The starting design was an antibody Fv that had no well-defined position on its target, large ribosomal subunit protein uL23. All structures and outcomes here are computed predictions, and none has been tested experimentally. Residues are numbered sequentially along each chain, and those without a VH or VL label belong to the target.

Target: MSSDPRDVLLAPVISEKSYGLLDQNKYTFLVPPESNKTQIKIAVEKVFNVRVLDVNTINRQGKRKRTRRGWGQRKNTKRAIVTVAPGDRIDIFGPPVS

Starting design: VH: EVQLVESGGGLIQPGGSLRLSCAASGFEFIGFAMSWVRQAPGKGLEWVSVIYLIGSTKYADSVKGRFTISRDNSKNTLYLQMSSLRAEDTAVYYCARRMFSFLDYWGQGTMVTVSS VL: DIQMTQSPFTLSASVGDRVTITCRASQSERRYTNWYQQKPGKAPKLLIYADNLLDSGVPSRFSGSESGTDFTLTISSLQPEDFATYYCQQNNGNTWTFGQGTKVEIK

Folding the sequences together gives this model.
Amino acid sequence: MSSDPRDVLLAPVISEKSYGLLDQNKYTFLVPPESNKTQIKIAVEKVFNVRVLDVNTINRQGKRKRTRRGWGQRKNTKRAIVTVAPGDRIDIFGPPVS
Amino acid sequence: EVQLVESGGGLIQPGGSLRLSCAASGFEFIGFAMSWVRQAPGKGLEWVSVIYLIGSTKYADSVKGRFTISRDNSKNTLYLQMSSLRAEDTAVYYCARRMFSFLDYWGQGTMVTVSS
Amino acid sequence: DIQMTQSPFTLSASVGDRVTITCRASQSERRYTNWYQQKPGKAPKLLIYADNLLDSGVPSRFSGSESGTDFTLTISSLQPEDFATYYCQQNNGNTWTFGQGTKVEIK
């Protein structure tokens, strides 16, 4: 796995669930399936200059689907929910809604 | 390939209104905060406004109450509605994509001239 | 808000020179510094982010460093394509602040 933060943090994840987590200073990112919590913590701290308290990962196996050639499988995905220390924040998601 | 294309600039009289558009392509627009940055002729860069992923907005003090940033995620388009324009608003206006805490892609800019 | 003061405003240099541009923050609470390059008639282009990480495709002659409230962009051996204006920028959570810019000119 590359140490470049851009290879670890692929995109922010926007959903009703991830939006609700912003009040808890928790931020959700799409990450490579092969990444681990330590790599994700280092990448977030490097890029955003914040202190990360915790990283939770969620693996999603790609669903099988019928194609013209038979069965195919969608790509596996991994999400990370990153908890940031009080006093620090990642502002690209915007301020929390009260 | 990420592309940002601004439009809507032009010559306008003081007190007038103008709406800038920025067409985005080559990336998942809804996943990024977007900013406007301006540059007066021969001068440096000045941040103008941001719209965050959840739709909240912030503005530089120099434009608060006069400018409104908005986005239409179904059209992959960022907007800047400018009103009560002043001579000091004369600038090239850049649309920029926010990646993390920096602006990784910029449009070519659109010129706004406020003059009698 | 943090003010960013760049020095020098204008720098004359020859191809092959080592060039140093300094950006000073008014307070030590900044998070990190980014650097942008702008050529005449063109949009700015990201060069360095998070103090010292090079954007994709940026040559290794560019480097960034930090010491206290001083942030430095260095070009180790200036090339003809490096004559441009350079801007530093910080994000302190609520606002975005650019330095005034440093124009690097051929001497």

The first step, VH G31I with VL Y49Q, was predicted to be deleterious relative to its parent, the best design so far. It added a branched side chain to CDR-H1 and removed a framework aromatic ring. Neither design docked reliably, so no contact explained the decline.

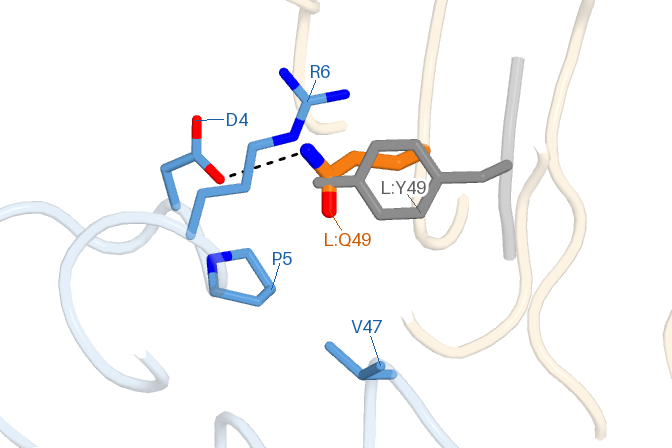
VL Y49Q near target Asp4, Pro5, Arg6 and Val47, with the old side chain gray, the new one orange and target residues blue. These views use one predicted model apiece and draw its polar contacts as dashes; the text follows the consensus of the predictions, so the two can differ.

VL A50K/N91M also had a deleterious prediction. With a positive charge in CDR-L2 and a flexible hydrophobic residue in CDR-L3, the placement remained uncertain, and the parent was kept.

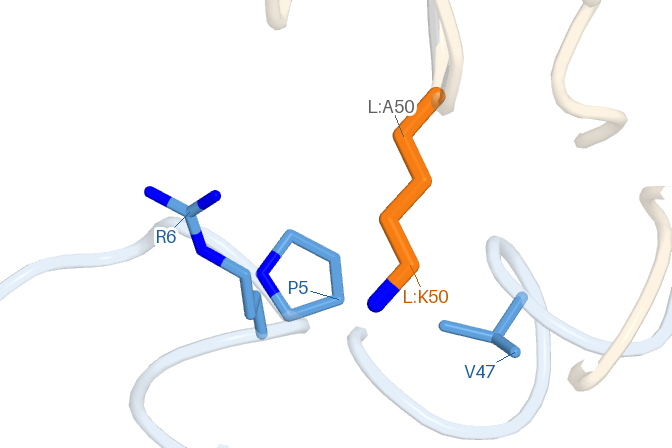
VL A50K near target Pro5, Arg6 and Val47, with the old binder laid onto the new pose.

Next came VH L53V with VL D55L, predicted to be deleterious. Shortening a CDR-H2 side chain and removing a CDR-L2 charge gave no dependable interface to interpret.

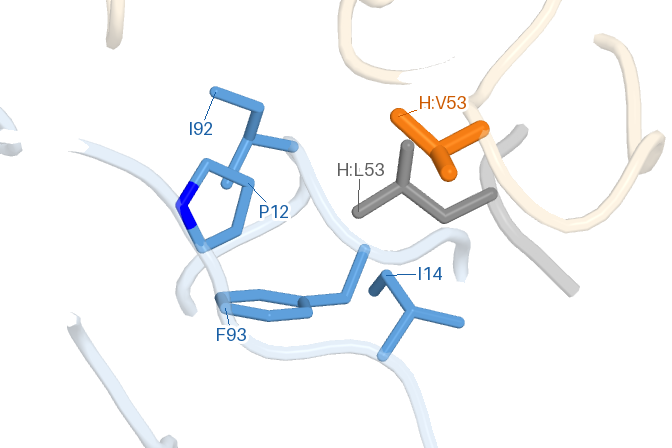
VH L53V beside target Pro12, Ile14, Ile92 and Phe93.

For VH G31V/L53W, the prediction was again deleterious. Extra hydrophobic bulk in CDR-H1 and CDR-H2 left the Fv without a settled position.

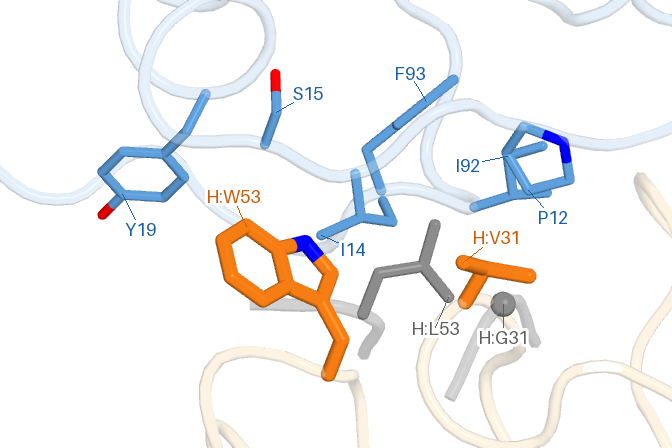
VH G31V/L53W with target Pro12, Ile14, Tyr19, Ile92 and Phe93.

VH I54F with VL Y32F was predicted to be strongly beneficial, and this design became the parent. A defined pose appeared, with VH Phe54 of CDR-H2 against Ile14, Tyr19, Leu22 and Phe93, and VL Phe32 of CDR-L1 against Lys46 and Asn49. A broad ring plausibly filled that hydrophobic cluster better than isoleucine, while phenylalanine in VL had no hydroxyl to accommodate. Their separate contributions were unknown.

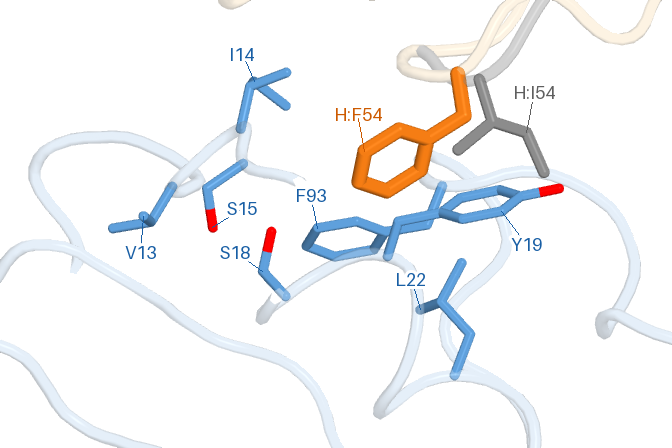
VH I54F among target Ile14, Tyr19, Leu22 and Phe93.

VH A33I/F100M was predicted to be severely deleterious, and the pose dissolved. In the parent, VH Phe100 of CDR-H3 lay against Pro5, Arg6, Leu9, Val47 and Phe48, while VH Ala33 of CDR-H1 only grazed Ile92. Flexible methionine may have replaced the ring poorly, or isoleucine may have crowded its site.

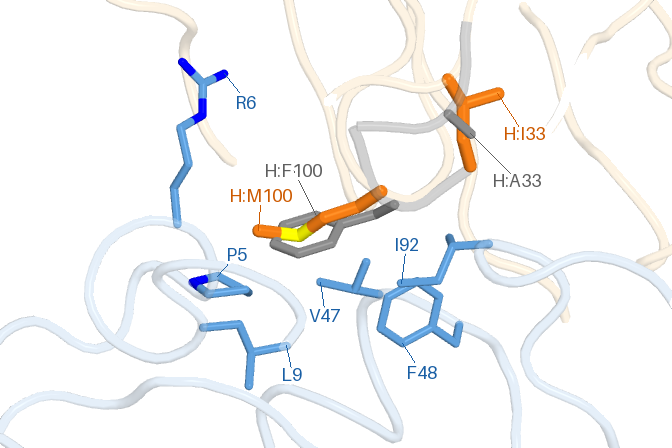
VH A33I/F100M with target Pro5, Arg6, Leu9, Val47, Phe48 and Ile92.

The step combining VH A33P/F102W and VL D55E was predicted to be beneficial, and all three edits were carried forward. VH Pro33 packed against the Ile92 that alanine had only brushed. VH Trp102 in CDR-H3 rested on Val47, whereas phenylalanine had just reached Arg6, and VL Glu55 preserved aspartate's salt bridge to Arg6.

Elsewhere, VL Arg30 gained contact with Val50 and a salt bridge to Asp88, and VL Ala50 met Lys46. VH Tyr52 left Phe93, VH Phe100 left Pro5, and VL Phe32 left Lys46. Fuller hydrophobic packing with the charge pair intact may have outweighed these losses.

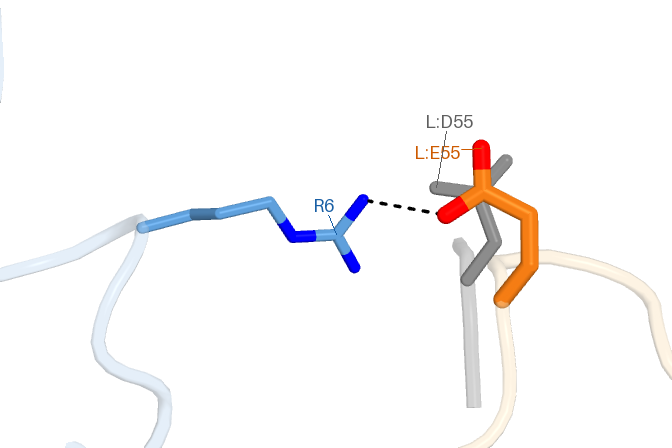
VL D55E beside target Arg6.

A strongly deleterious prediction followed for VH F100V with VL R30F, which left no reliable pose. Valine was probably too short to span Arg6, Leu9, Val47 and Phe48 as the ring had. Phenylalanine could not reproduce VL Arg30's salt bridge to Asp88 or its side-chain hydrogen bonding to the backbone of Asn49 and Val50. Either loss could have mattered.

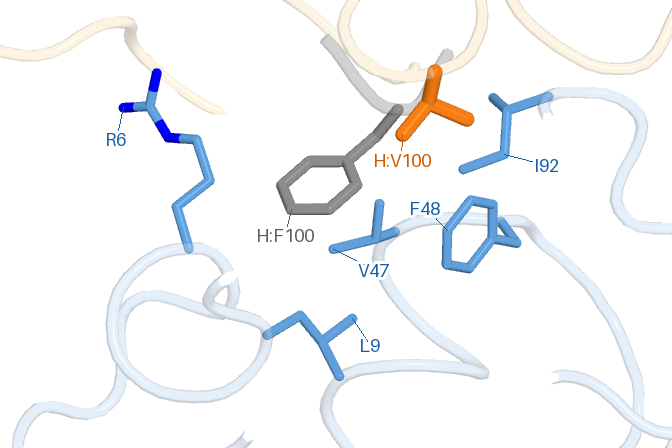
VH F100V with target Arg6, Leu9, Val47, Phe48 and Ile92.

VH L53F/S56N with VL N52D was predicted to be markedly deleterious. VH Leu53 had packed on Pro12, Ile92 and Phe93 and shared a backbone hydrogen bond with Ile92. Phenylalanine kept the packing and reached Ile14, but lost that bond. VH Asn56 only skimmed Phe93, Gly94 and Pro95, where serine had sat against Pro95. VL Asp52 turned a faint contact with Lys46 into a salt bridge, but VH Phe100 lost Arg6 and VL Arg30 lost its packing on Val50. The new charge pair apparently could not offset a disturbed fit.

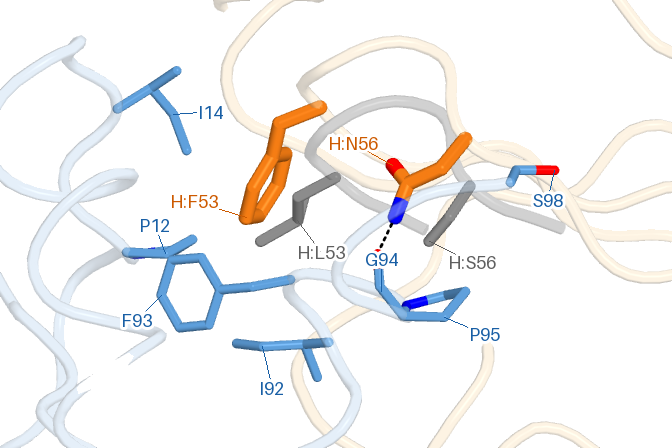
VH L53F/S56N along target Pro12, Ile14, Ile92, Phe93, Gly94 and Pro95.

VL L53R/E55Q, both in CDR-L2, was likewise predicted to be highly deleterious. VL Arg53 exchanged leucine's packing on Pro5 and Lys46 for salt bridges to Asp4 and Asp7, while uncharged VL Gln55 lost Arg6 and found no stable partner. VH Phe100 also left Arg6, and VL Arg30 stopped packing on Asn49 and Val50. The exposed aspartates seemed a poor substitute for these contacts.

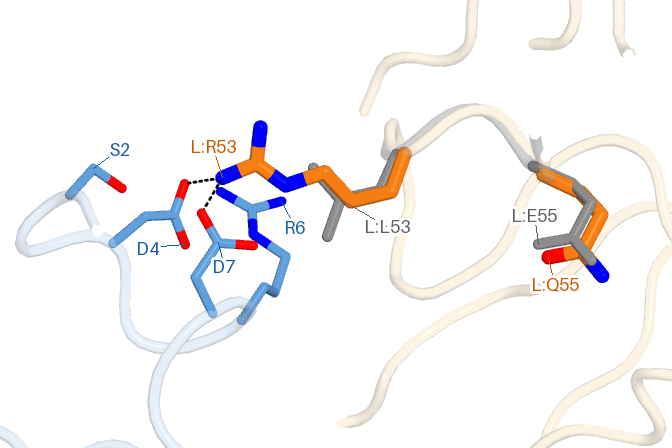
VL L53R/E55Q near target Ser2, Asp4, Arg6 and Asp7, with the old binder laid onto the new pose.

With VH L53Q/F100Y and VL S56D, the prediction was strongly deleterious and the docking became uncertain. Glutamine put an amide where leucine had met Pro12, Ile92 and Phe93, and tyrosine added a hydroxyl to the ring facing Leu9, Val47 and Phe48. Burying either polar group could have been costly. VL Ser56 had made only slight contact with Arg6, and aspartate's effect there could not be read.

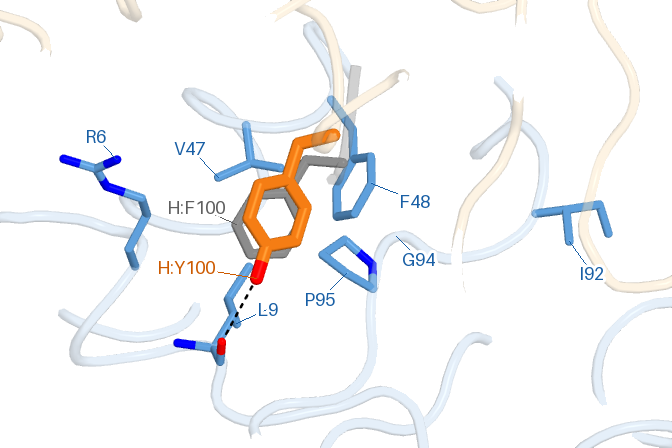
VH F100Y with target Arg6, Leu9, Val47, Phe48 and Ile92.

VH L53F/F54M was predicted to be deleterious by a wide margin. VH Phe53 packed only on Ile14, giving up Pro12, Phe93 and Ile92, including the backbone bond. VH Met54 held Tyr19 but lost Ile14, Leu22 and Phe93. VL Phe32 regained Lys46, while VH Phe100 lost Arg6 and VL Arg30 lost Asp88 and its packing on Val50. Both new residues were hydrophobic, which suggested that shape mattered as well.

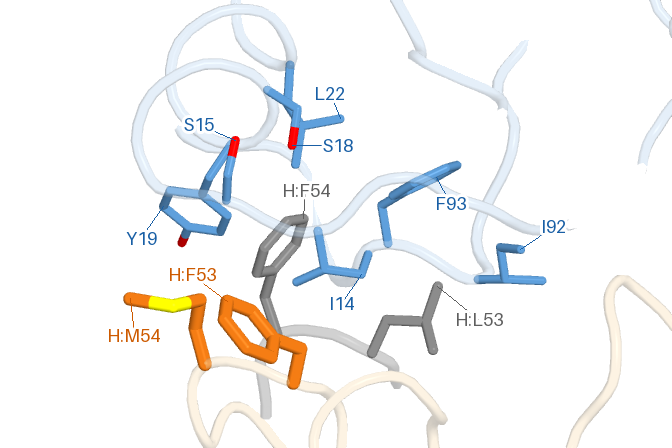
VH L53F/F54M among target Ile14, Tyr19, Leu22, Ile92 and Phe93.

The prediction for VH Y52I with VL Y49D was severely deleterious, with no dependable pose. VH Tyr52 of CDR-H2 had lain along Asp91, Ile92 and Gly94, a loop surface that a flat ring probably covered better than isoleucine. Framework VL Tyr49 had packed on Arg6 and hydrogen-bonded to it and to Asp4. Aspartate offered less reach and may have been repelled by Asp4.

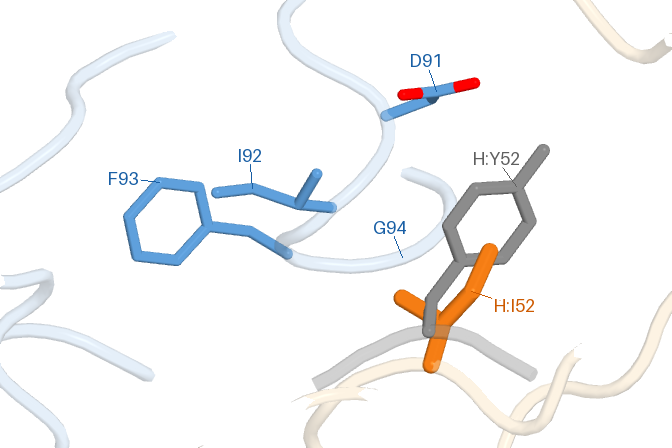
VH Y52I beside target Asp91, Ile92, Phe93 and Gly94.

VH G31F with VL L53I was predicted to be beneficial and yielded a new parent. Glycine had scarcely reached Pro12 and Ile14, whereas VH Phe31 packed on the strand residues Ala11 and Pro12, and VH Tyr52 recovered Phe93. VL Ile53 kept Lys46 but released Pro5. Also lost were VL Arg30's packing on Val50 and the hydrogen bonds from VL Tyr49 to Asp4 and VL Ala50 to Lys46. Covering the nonpolar strand was a plausible source of the gain, though neither edit was tested alone. Isoleucine and valine at VH 31 had been tried only in designs lacking a defined pose, so they offered no fair comparison.

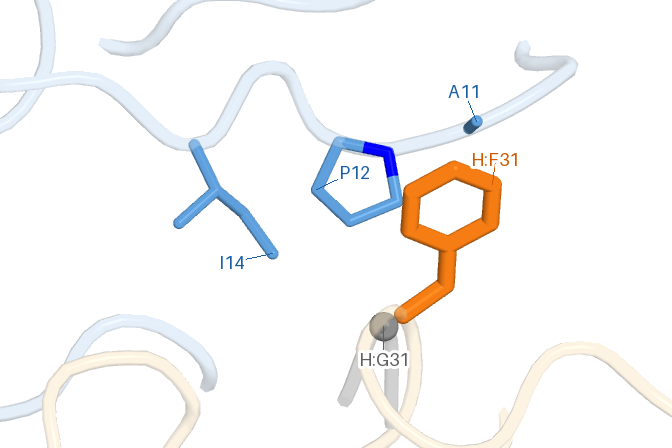
VH G31F next to target Ala11, Pro12 and Ile14.

VH Y52W/K58S with VL F32R was predicted to be strongly deleterious. VH Trp52 extended tyrosine's footprint to Pro95, but VH Leu53 lost its backbone bond to Ile92 and VH Phe31 left the strand. Both now met Ile14, and VH Phe100 reached Phe29, suggesting a shifted fit. VH 58 had no lasting contact before or after. VL Arg32 kept Asn49, lost Val47 and hydrogen-bonded to the backbone of Glu45 and Lys46, but its charge lay close to that of Lys46, a likely penalty.

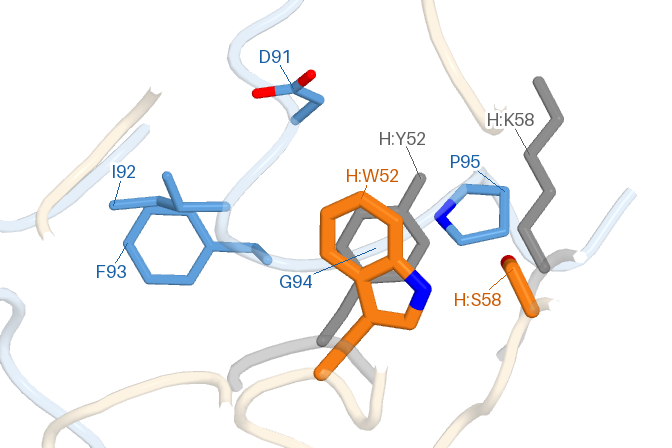
VH Y52W/K58S near target Asp91, Ile92, Phe93, Gly94 and Pro95.

The best design overall carried VH G31F/A33P/I54F/F102W and VL Y32F/L53I/D55E. It had a confidently modelled interface and was predicted to be far better than the start.

Final design: VH: EVQLVESGGGLIQPGGSLRLSCAASGFEFIFFPMSWVRQAPGKGLEWVSVIYLFGSTKYADSVKGRFTISRDNSKNTLYLQMSSLRAEDTAVYYCARRMFSWLDYWGQGTMVTVSS VL: DIQMTQSPFTLSASVGDRVTITCRASQSERRFTNWYQQKPGKAPKLLIYADNILESGVPSRFSGSESGTDFTLTISSLQPEDFATYYCQQNNGNTWTFGQGTKVEIK

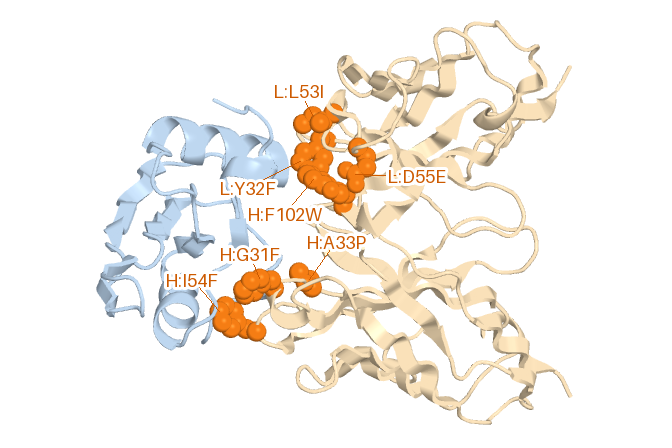
The final complex, with the target pale blue, the binder pale orange and side chains that differ from the start as orange spheres.

Taken together, the predictions favored close-fitting nonpolar side chains on two regions of uL23. On one, they favored VH Phe54 in the Ile14, Tyr19, Leu22 and Phe93 cluster, VH Phe31 over Ala11 and Pro12, and compact VH Pro33 on Ile92. VH Tyr52 lined the loop from Asp91 to Gly94, VH Leu53 kept its backbone bond to Ile92, and small VH Ser56 sat on Pro95. On the other, they favored VH Phe100 against Arg6, Leu9, Val47 and Phe48, VH Trp102 and VL Phe32 on Val47, and aliphatic VL Ile53 along Lys46. The supporting polar contacts were salt bridges from VL Glu55 to Arg6 and VH Arg98 to Asp91, and hydrogen bonds from VH Ser101 to the Val47 backbone and VL Arg30 to Asn49.

The predictions disfavored designs that replaced VH Phe100, Tyr52 or Leu53, removed the acid facing Arg6, or put a positive charge beside Lys46. New salt bridges did not rescue designs that lost existing packing. Because every step combined edits, these preferences remained inferences about individual positions.